The binder covered a helical surface on its target, the protein with UniProt accession Q553D3. Isoleucines and a phenylalanine formed an oily patch there, bordered by lysines and glutamates, and the 97-residue minibinder laid four strands across it.

Target sequence: NRFKSVNELYSTELSYLNSLLILRDFYFIPMEVEARVTKLFKSEEINKVFSNLKSILQISTEITHLLEERLSVSPVKIGDIFVKFAPIFKIYVEYVNNFDKVAPQLKAMTENPQSKKFFSEQRNKSRVATDINSLLIMPVQRCPRYELLLREILKHTQEDHVEFKNIKSAYESIKDINKYINDR

Starting binder: GTRVVIWVMVEGDSPEKLREFAERVIEEARKLAEKLGGKIRVEVAHDGNRLMIVITVEGLTPEEAKEIAERLKELAEELAKKLGLYVYIIVQINTYG

Predicted starting complex, target first:
Amino acid sequence: NRFKSVNELYSTELSYLNSLLILRDFYFIPMEVEARVTKLFKSEEINKVFSNLKSILQISTEITHLLEERLSVSPVKIGDIFVKFAPIFKIYVEYVNNFDKVAPQLKAMTENPQSKKFFSEQRNKSRVATDINSLLIMPVQRCPRYELLLREILKHTQEDHVEFKNIKSAYESIKDINKYINDR
Amino acid sequence: GTRVVIWVMVEGDSPEKLREFAERVIEEARKLAEKLGGKIRVEVAHDGNRLMIVITVEGLTPEEAKEIAERLKELAEELAKKLGLYVYIIVQINTYG
């Protein structure tokens, strides 16, 4: 039903946000510290791995907060969030276009035993079995998933529902953004 | 308190004009935040012919948050027009008690 599909959008956004926070707190920030203190990493290497992750994290943080607000009010209205943020999702182009370089960069870095040990230790500290590569692909997958989630919500939204117009607009807007990202 | 977040995405073919746009918008944001006693944070992301600037100001009254948002939006729109750039702006004002 509609409620279940809207809750899935929220729950997967929260899971996505948590994965981005793990990337920031257990990898990006500690790697910046090591770059400054021990010179284990160069800034160029860190930037190649993470690209514009911080901007993507900021977007997801705001979407999560907005969804939480909207789910606490009846009737639940979330379509306008995605209509409003769709142009901002263009920022994902840089991340997606850089992604082919991430795995080779990480492989090159882990040829250094000290770097390999660092990544292992951070993974243990995060208490997450998922490796850094599997976390880093999630932004590549997120916008396509928004399209699918919005399509499912639209499917369960009757034409006379107060949210029908906004959900339809959100779906079409995200569909256009996914085409934009894919064409670049 | 009251938190305002201003999302500014600007596009154009001239890196120099994009840089000028960003510098002037950020400079004005810092001046306004300082004048009003707000705590400011600025994030910038580059993507070829596009910049995303996210300006967060906390510690304002609701009236001050509205003022800074309106002034920055007006500046960004006027500057983008002058420099021949496309701009898209989202303003979000949240009050937590």
């Amino acid at each position: 039903n509609r409620f279940k599909s809207v809750n899935e959008l929220y729950s997967t956004e929260l899971s996505y946000l948590n994965s981005l926070l793990i990337l920031r707190d257990f990898y990006f920030i500690p790697m910046e510290v090591e770059a400054r203190v021990t010179k284990l990493f160069k800034s160029e290497e860190i930037n190649k791995v993470f690209s514009n992750l911080k901007s993507i994290l900021q977007i997801s943080t705001e979407i999560t907060h907005l969804l939480e607000e909207r789910l606490s009010v009846s009737p639940v209205k979330i379509g306008d969030i995605f209509v409003k943020f769709a142009p901002i999702f263009k920022i994902y182009v840089e991340y997606v276009n850089n992604f082919d370089k991430v795995a080779p960069q990480l492989k090159a870095m882990t040829e250094n035993p000290q770097s390999k040990k660092f990544f292992s230790e951070q993974r243990n500290k995060s208490r997450v079995a998922t490796d850094i590569n599997s976390l880093l692909i999630m932004p590549v997958q997120r916008c396509p998933r928004y399209e699918l989630l919005l399509r499912e919500i639209l499917k369960h939204t009757q034409e006379d529902h107060v949210e029908f117009k906004n959900i339809k607009s959100a779906y079409e807007s995200i569909k256009d953004i996914n085409k934009y990202i894919n064409d670049r | 308190g009251t938190r305002v977040v201003i999302w500014v995405m600007v596009e154009g073919d001239s890196p120099e004009k994009l840089r000028e746009f960003a510098e002037r918008v950020i400079e004005e944001a810092r001046k306004l935040a300082e004048k009003l006693g707000g705590k400011i944070r600025v994030e910038v992301a580059h993507d070829g012919n596009r910049l995303m600037i996210v300006i967060t100001v906390e510690g304002l009254t609701p009236e001050e948050a509205k003022e800074i948002a309106e002034r920055l939006k007006e500046l960004a729109e006027e500057l983008a027009k002058k420099l021949g750039l496309y701009v898209y702006i989202i303003v979000q004002i949240n009050t937590y008690g």

Each round ranked a variant against the baseline, the best design up to that point. All structures and outcomes were computed, not measured in an assay.

## Round 1: Arg3→Tyr/Trp7→Gln

On the binder's first strand, Arg3 had no steady partner, while Trp7 lay against the target's Gln58, Ile59, Glu62, Phe85 and Ile88. Swapping in Arg3→Tyr/Trp7→Gln left a weaker predicted binder, and the baseline stood.

The variant could not be placed confidently on the target. Trading a broad ring for a polar amide probably cost hydrophobic packing, though the two changes were not tested separately.

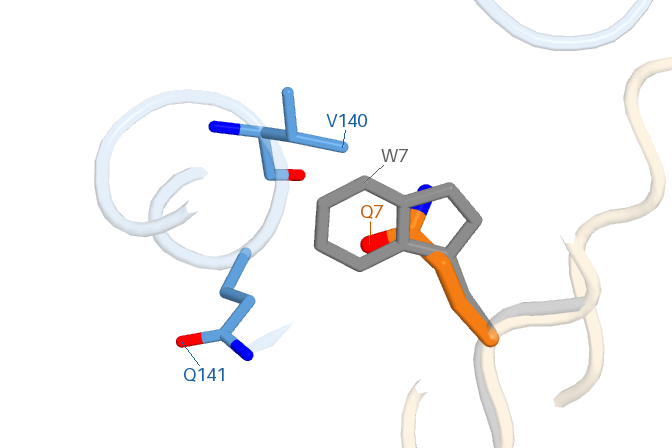
Trp7→Gln near target Val140 and Gln141, with the old binder laid onto the new pose, the old side chain gray, the new one orange and target residues blue. Each close-up shows one of several predicted models, with close polar atoms joined by dashes; some don't hold up in repeat predictions, and the text doesn't count them.

## Round 2: Trp7→Phe/His46→Glu

Binder Trp7 covered the oily patch, and His46, on the second strand, only grazed target Glu94. Introduced together, Trp7→Phe/His46→Glu improved the predicted affinity, and both were carried forward.

Phe7 kept the tryptophan's partners, and Glu46 remained peripheral. Among other shifts, binder Glu43 gained a salt bridge to target Lys54, while binder Gln92 lost its hydrogen bond to target Glu62. A smaller ring may have let the strands settle differently, but neither change could be credited alone.

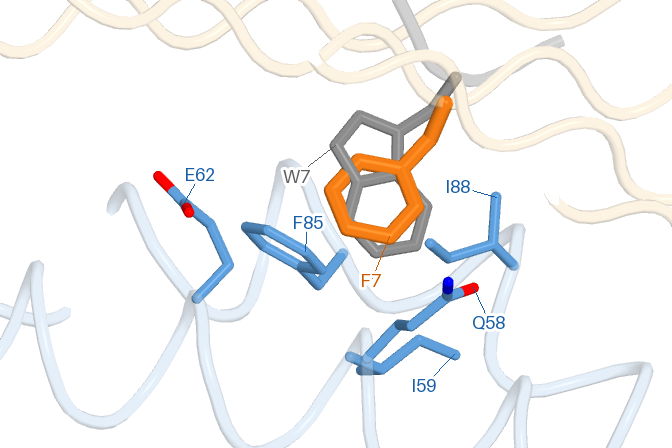
Trp7→Phe among target Gln58, Ile59, Glu62, Phe85 and Ile88.

## Round 3: Tyr88→His

Tyr88, on the binder's fourth strand, hydrogen-bonded to the backbone of target Lys84 and rested on target Pro87 and Ile88. The Tyr88→His variant showed a large loss of predicted affinity and was dropped.

No reliable pose emerged. Histidine is shorter and more polar than tyrosine, so it probably could not both reach the backbone and cover the nonpolar surface.

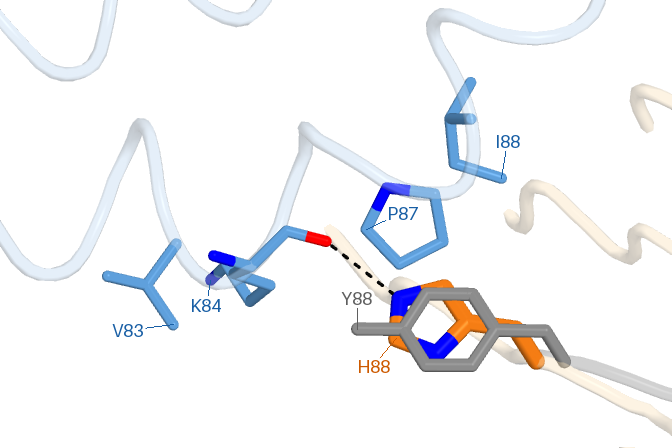
Tyr88→His beside target Val83, Lys84, Pro87 and Ile88.

## Round 4: Glu43→His

This round examined Glu43→His on the binder's second strand, where the glutamate formed a salt bridge with target Lys54. Predicted binding was diminished, so Glu43 stayed.

His43 still touched that lysine, but without the charge pairing. New contacts elsewhere, including a salt bridge from binder Glu11 to target Lys90, apparently did not make up the difference.

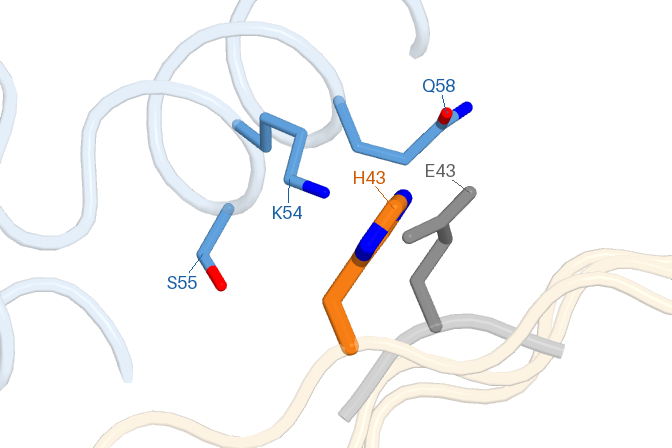
Glu43→His beside target Lys54, Ser55 and Gln58.

## Round 5: Glu46→His/Tyr88→Lys

Binder Glu46 just brushed target Glu94, whereas Tyr88 engaged the target's Lys84 backbone, Pro87 and Ile88. With Glu46→His/Tyr88→Lys, the design was predicted to bind far more loosely, and neither change was kept.

Its position on the target was uncertain. Losing the tyrosine was the likelier cause, given round 3 and the fact that the starting design had docked with His46.

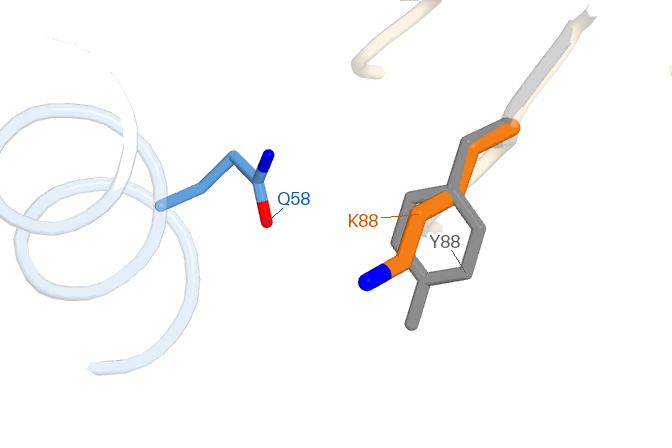
Tyr88→Lys near target Gln58, with the old binder laid onto the new pose.

## Round 6: Met52→Leu

Met52, on the binder's third strand, sat against target Ile88 and Ile91. Met52→Leu was predicted to be a large improvement and entered the baseline.

Leu52 met the same isoleucines, and binder Glu11 gained a salt bridge to target Lys90. The contacts alone hardly explained so large a gain. Leucine, branched and less flexible, may have fitted more snugly while giving up less freedom on binding.

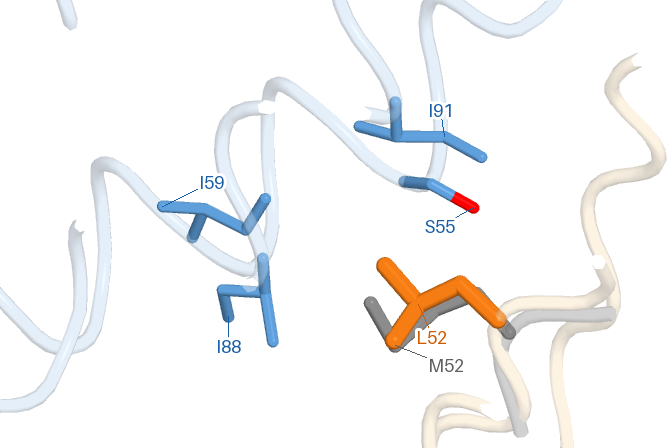
Met52→Leu among target Ser55, Ile59, Ile88 and Ile91.

## Round 7: Phe7→Ile

Binder Phe7 spanned the target's Gln58, Ile59, Glu62, Phe85 and Ile88. Putting in Phe7→Ile made for a far weaker predicted binder, so the ring stayed.

Ile7 reached only target Ile59 and Phe85. Being hydrophobic was apparently not enough: isoleucine branches close to the backbone and lacks the reach and flat face of a ring.

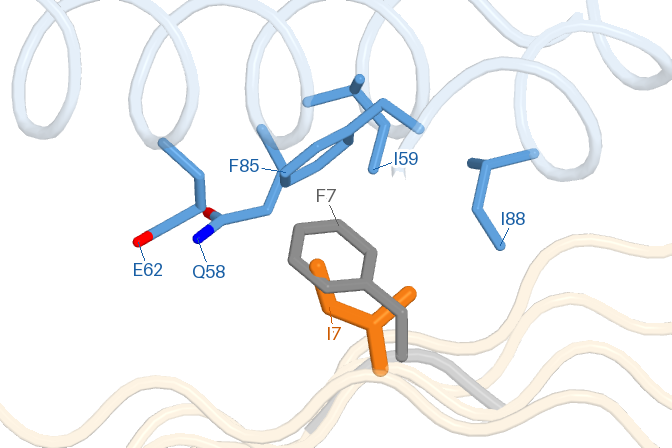
Phe7→Ile among target Gln58, Ile59, Glu62, Phe85 and Ile88.

## Round 8: Gln92→Met

Gln92, on the binder's fourth strand, leaned on target Leu66 and hydrogen-bonded to target Lys84. Once introduced, Gln92→Met severely compromised the computed affinity and was set aside.

Met92 touched target Leu66 and Phe85 but lost the hydrogen bond, and the salt bridge from binder Glu43 to target Lys54 also disappeared. Extra oily contact seemed a poor substitute for these polar links.

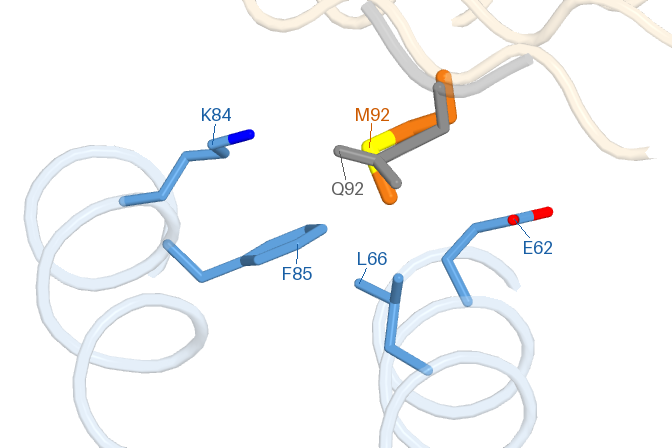
Gln92→Met beside target Glu62, Leu66, Lys84 and Phe85.

## Round 9: Asp47→Ile

On the binder's second strand, Asp47 touched target Glu94, putting two negative charges close together. The Asp47→Ile variant lost predicted affinity, and the baseline held.

The binder adopted a different pose, with Ile47 against target Leu66, Ile81, Lys84 and Phe85. The change removed a possible repulsion, but the new hydrophobic side chain may have favored a competing, poorer arrangement.

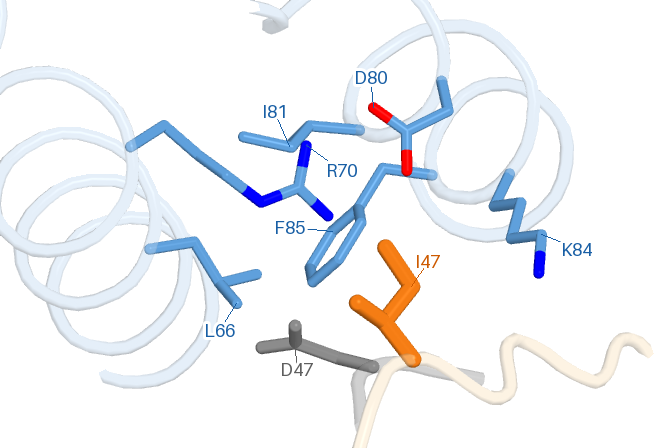
Asp47→Ile near target Leu66, Ile81, Lys84 and Phe85, with the old binder laid onto the new pose.

## Round 10: Gln92→Glu

Here the change was Gln92→Glu, at the binder glutamine that touched target Leu66 and hydrogen-bonded to target Lys84. Modelled binding was enhanced, and the variant became the baseline.

Glu92 kept the leucine contact and formed a salt bridge with the lysine, although binder Glu11 lost its bridge to target Lys90. Glutamate has nearly the shape of glutamine, so it probably added charge attraction without disturbing the fit.

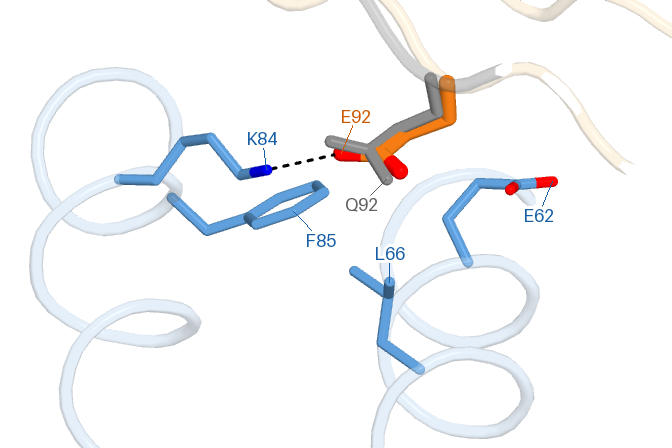
Gln92→Glu beside target Glu62, Leu66, Lys84 and Phe85.

## Round 11: Leu52→Tyr

Binder Leu52 nestled against target Ile88 and Ile91. With Leu52→Tyr, the design was expected to hold the target far more loosely, so leucine remained.

The prediction gave no trustworthy placement. A site that accommodated methionine and leucine may have had too little room for a rigid ring and its hydroxyl.

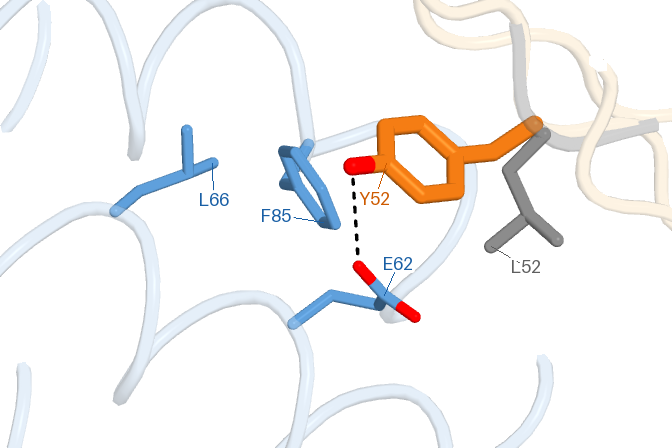
Leu52→Tyr near target Glu62, Leu66 and Phe85, with the old binder laid onto the new pose.

## Round 12: Asn94→Tyr

Asn94, on the binder's fourth strand, made a hydrogen bond to target Glu62. Asn94→Tyr was a major predicted setback and was not retained.

Tyr94 found no steady partner. Binder Val5 also lost contact with target Gln58 and Glu62, as did binder Phe7 with target Ile88. The small amide may have helped keep the neighboring strand seated.

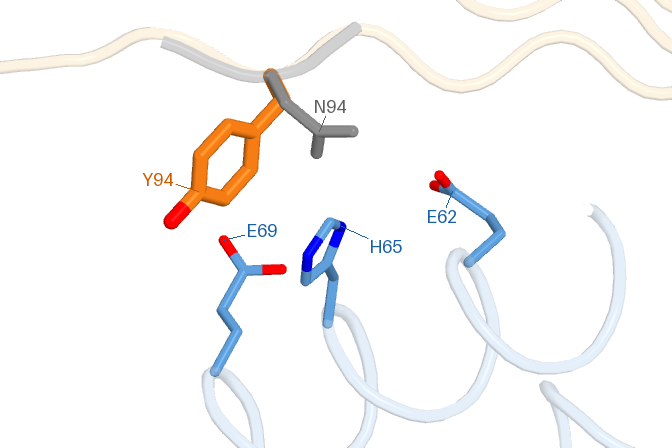
Asn94→Tyr near target Glu62, His65 and Glu69.

## Round 13: Arg50→Tyr/Asn94→Leu

Arg50, on the binder's third strand, hydrogen-bonded to target Tyr180 and lay against the like-charged target Lys90. Binder Asn94 bonded to target Glu62. Swapping in Arg50→Tyr/Asn94→Leu left a much weaker binder in the prediction, and the pair was dropped.

The pose shifted, with Tyr50 on target Ile91 and Leu94 on target Leu66. Both hydrogen bonds were gone, and binder Val5 lost the same contacts as in round 12. That echo suggested a role for Asn94, though either change could have contributed.

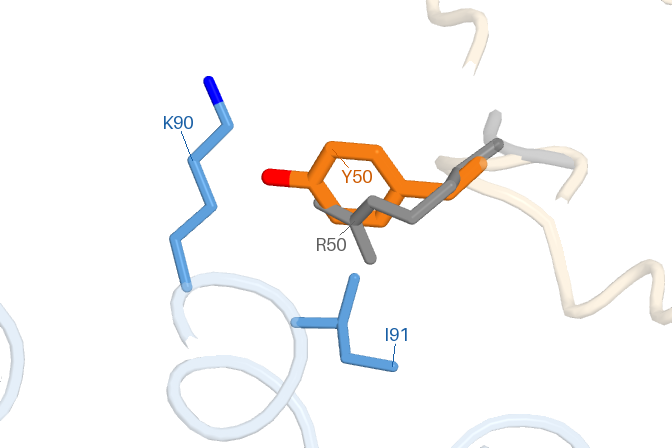
Arg50→Tyr near target Lys90 and Ile91, with the old binder laid onto the new pose.

## Round 14: Met9→Leu

Met9, on the binder's first strand, rested on target Pro87 and Ile88. Met9→Leu was predicted to be about a wash, so the baseline kept methionine.

Leu9 touched only the isoleucine, while binder Glu11 regained its salt bridge to target Lys90. The two effects may have roughly cancelled.

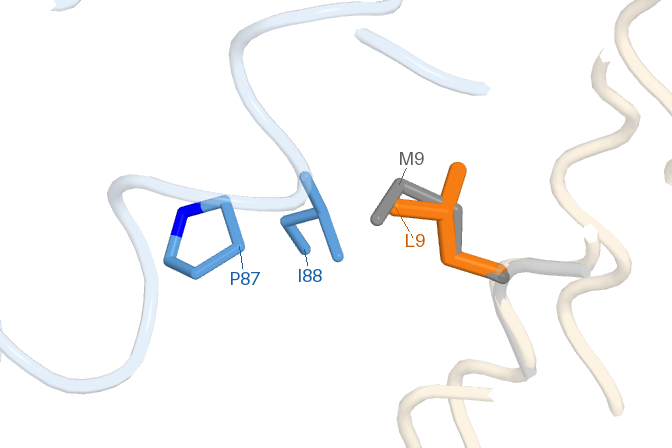
Met9→Leu beside target Pro87 and Ile88.

## What the target favored

The best design was the round 10 variant, carrying Trp7→Phe/His46→Glu/Met52→Leu/Gln92→Glu. It ranked far above the start, and its interface was predicted with confidence.

Final binder: GTRVVIFVMVEGDSPEKLREFAERVIEEARKLAEKLGGKIRVEVAEDGNRLLIVITVEGLTPEEAKEIAERLKELAEELAKKLGLYVYIIVEINTYG

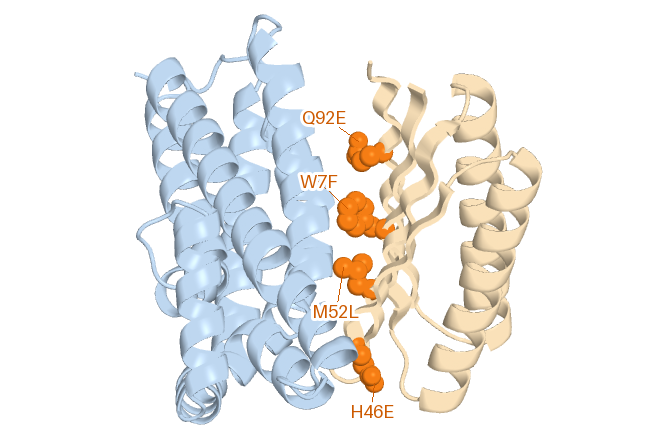
The whole final complex, with the target pale blue, the binder pale orange and side chains that differ from the start as orange spheres.

Over the target's oily patch, the predictions favored hydrophobic side chains of particular shapes. Binder position 7 suited an aromatic ring spanning target Ile59, Phe85 and Ile88, and position 52 suited leucine against target Ile88 and Ile91. Binder position 88 did best with tyrosine, which combined packing with a backbone hydrogen bond, while position 9 accepted methionine or leucine.

Around the rim, they favored matched polar partners: glutamates at binder positions 43 and 92 for target Lys54 and Lys84, and asparagine at position 94 for target Glu62. They argued against giving up those links, removing the ring at binder position 7, replacing binder Tyr88, crowding position 52 with tyrosine or putting an oily isoleucine at position 47.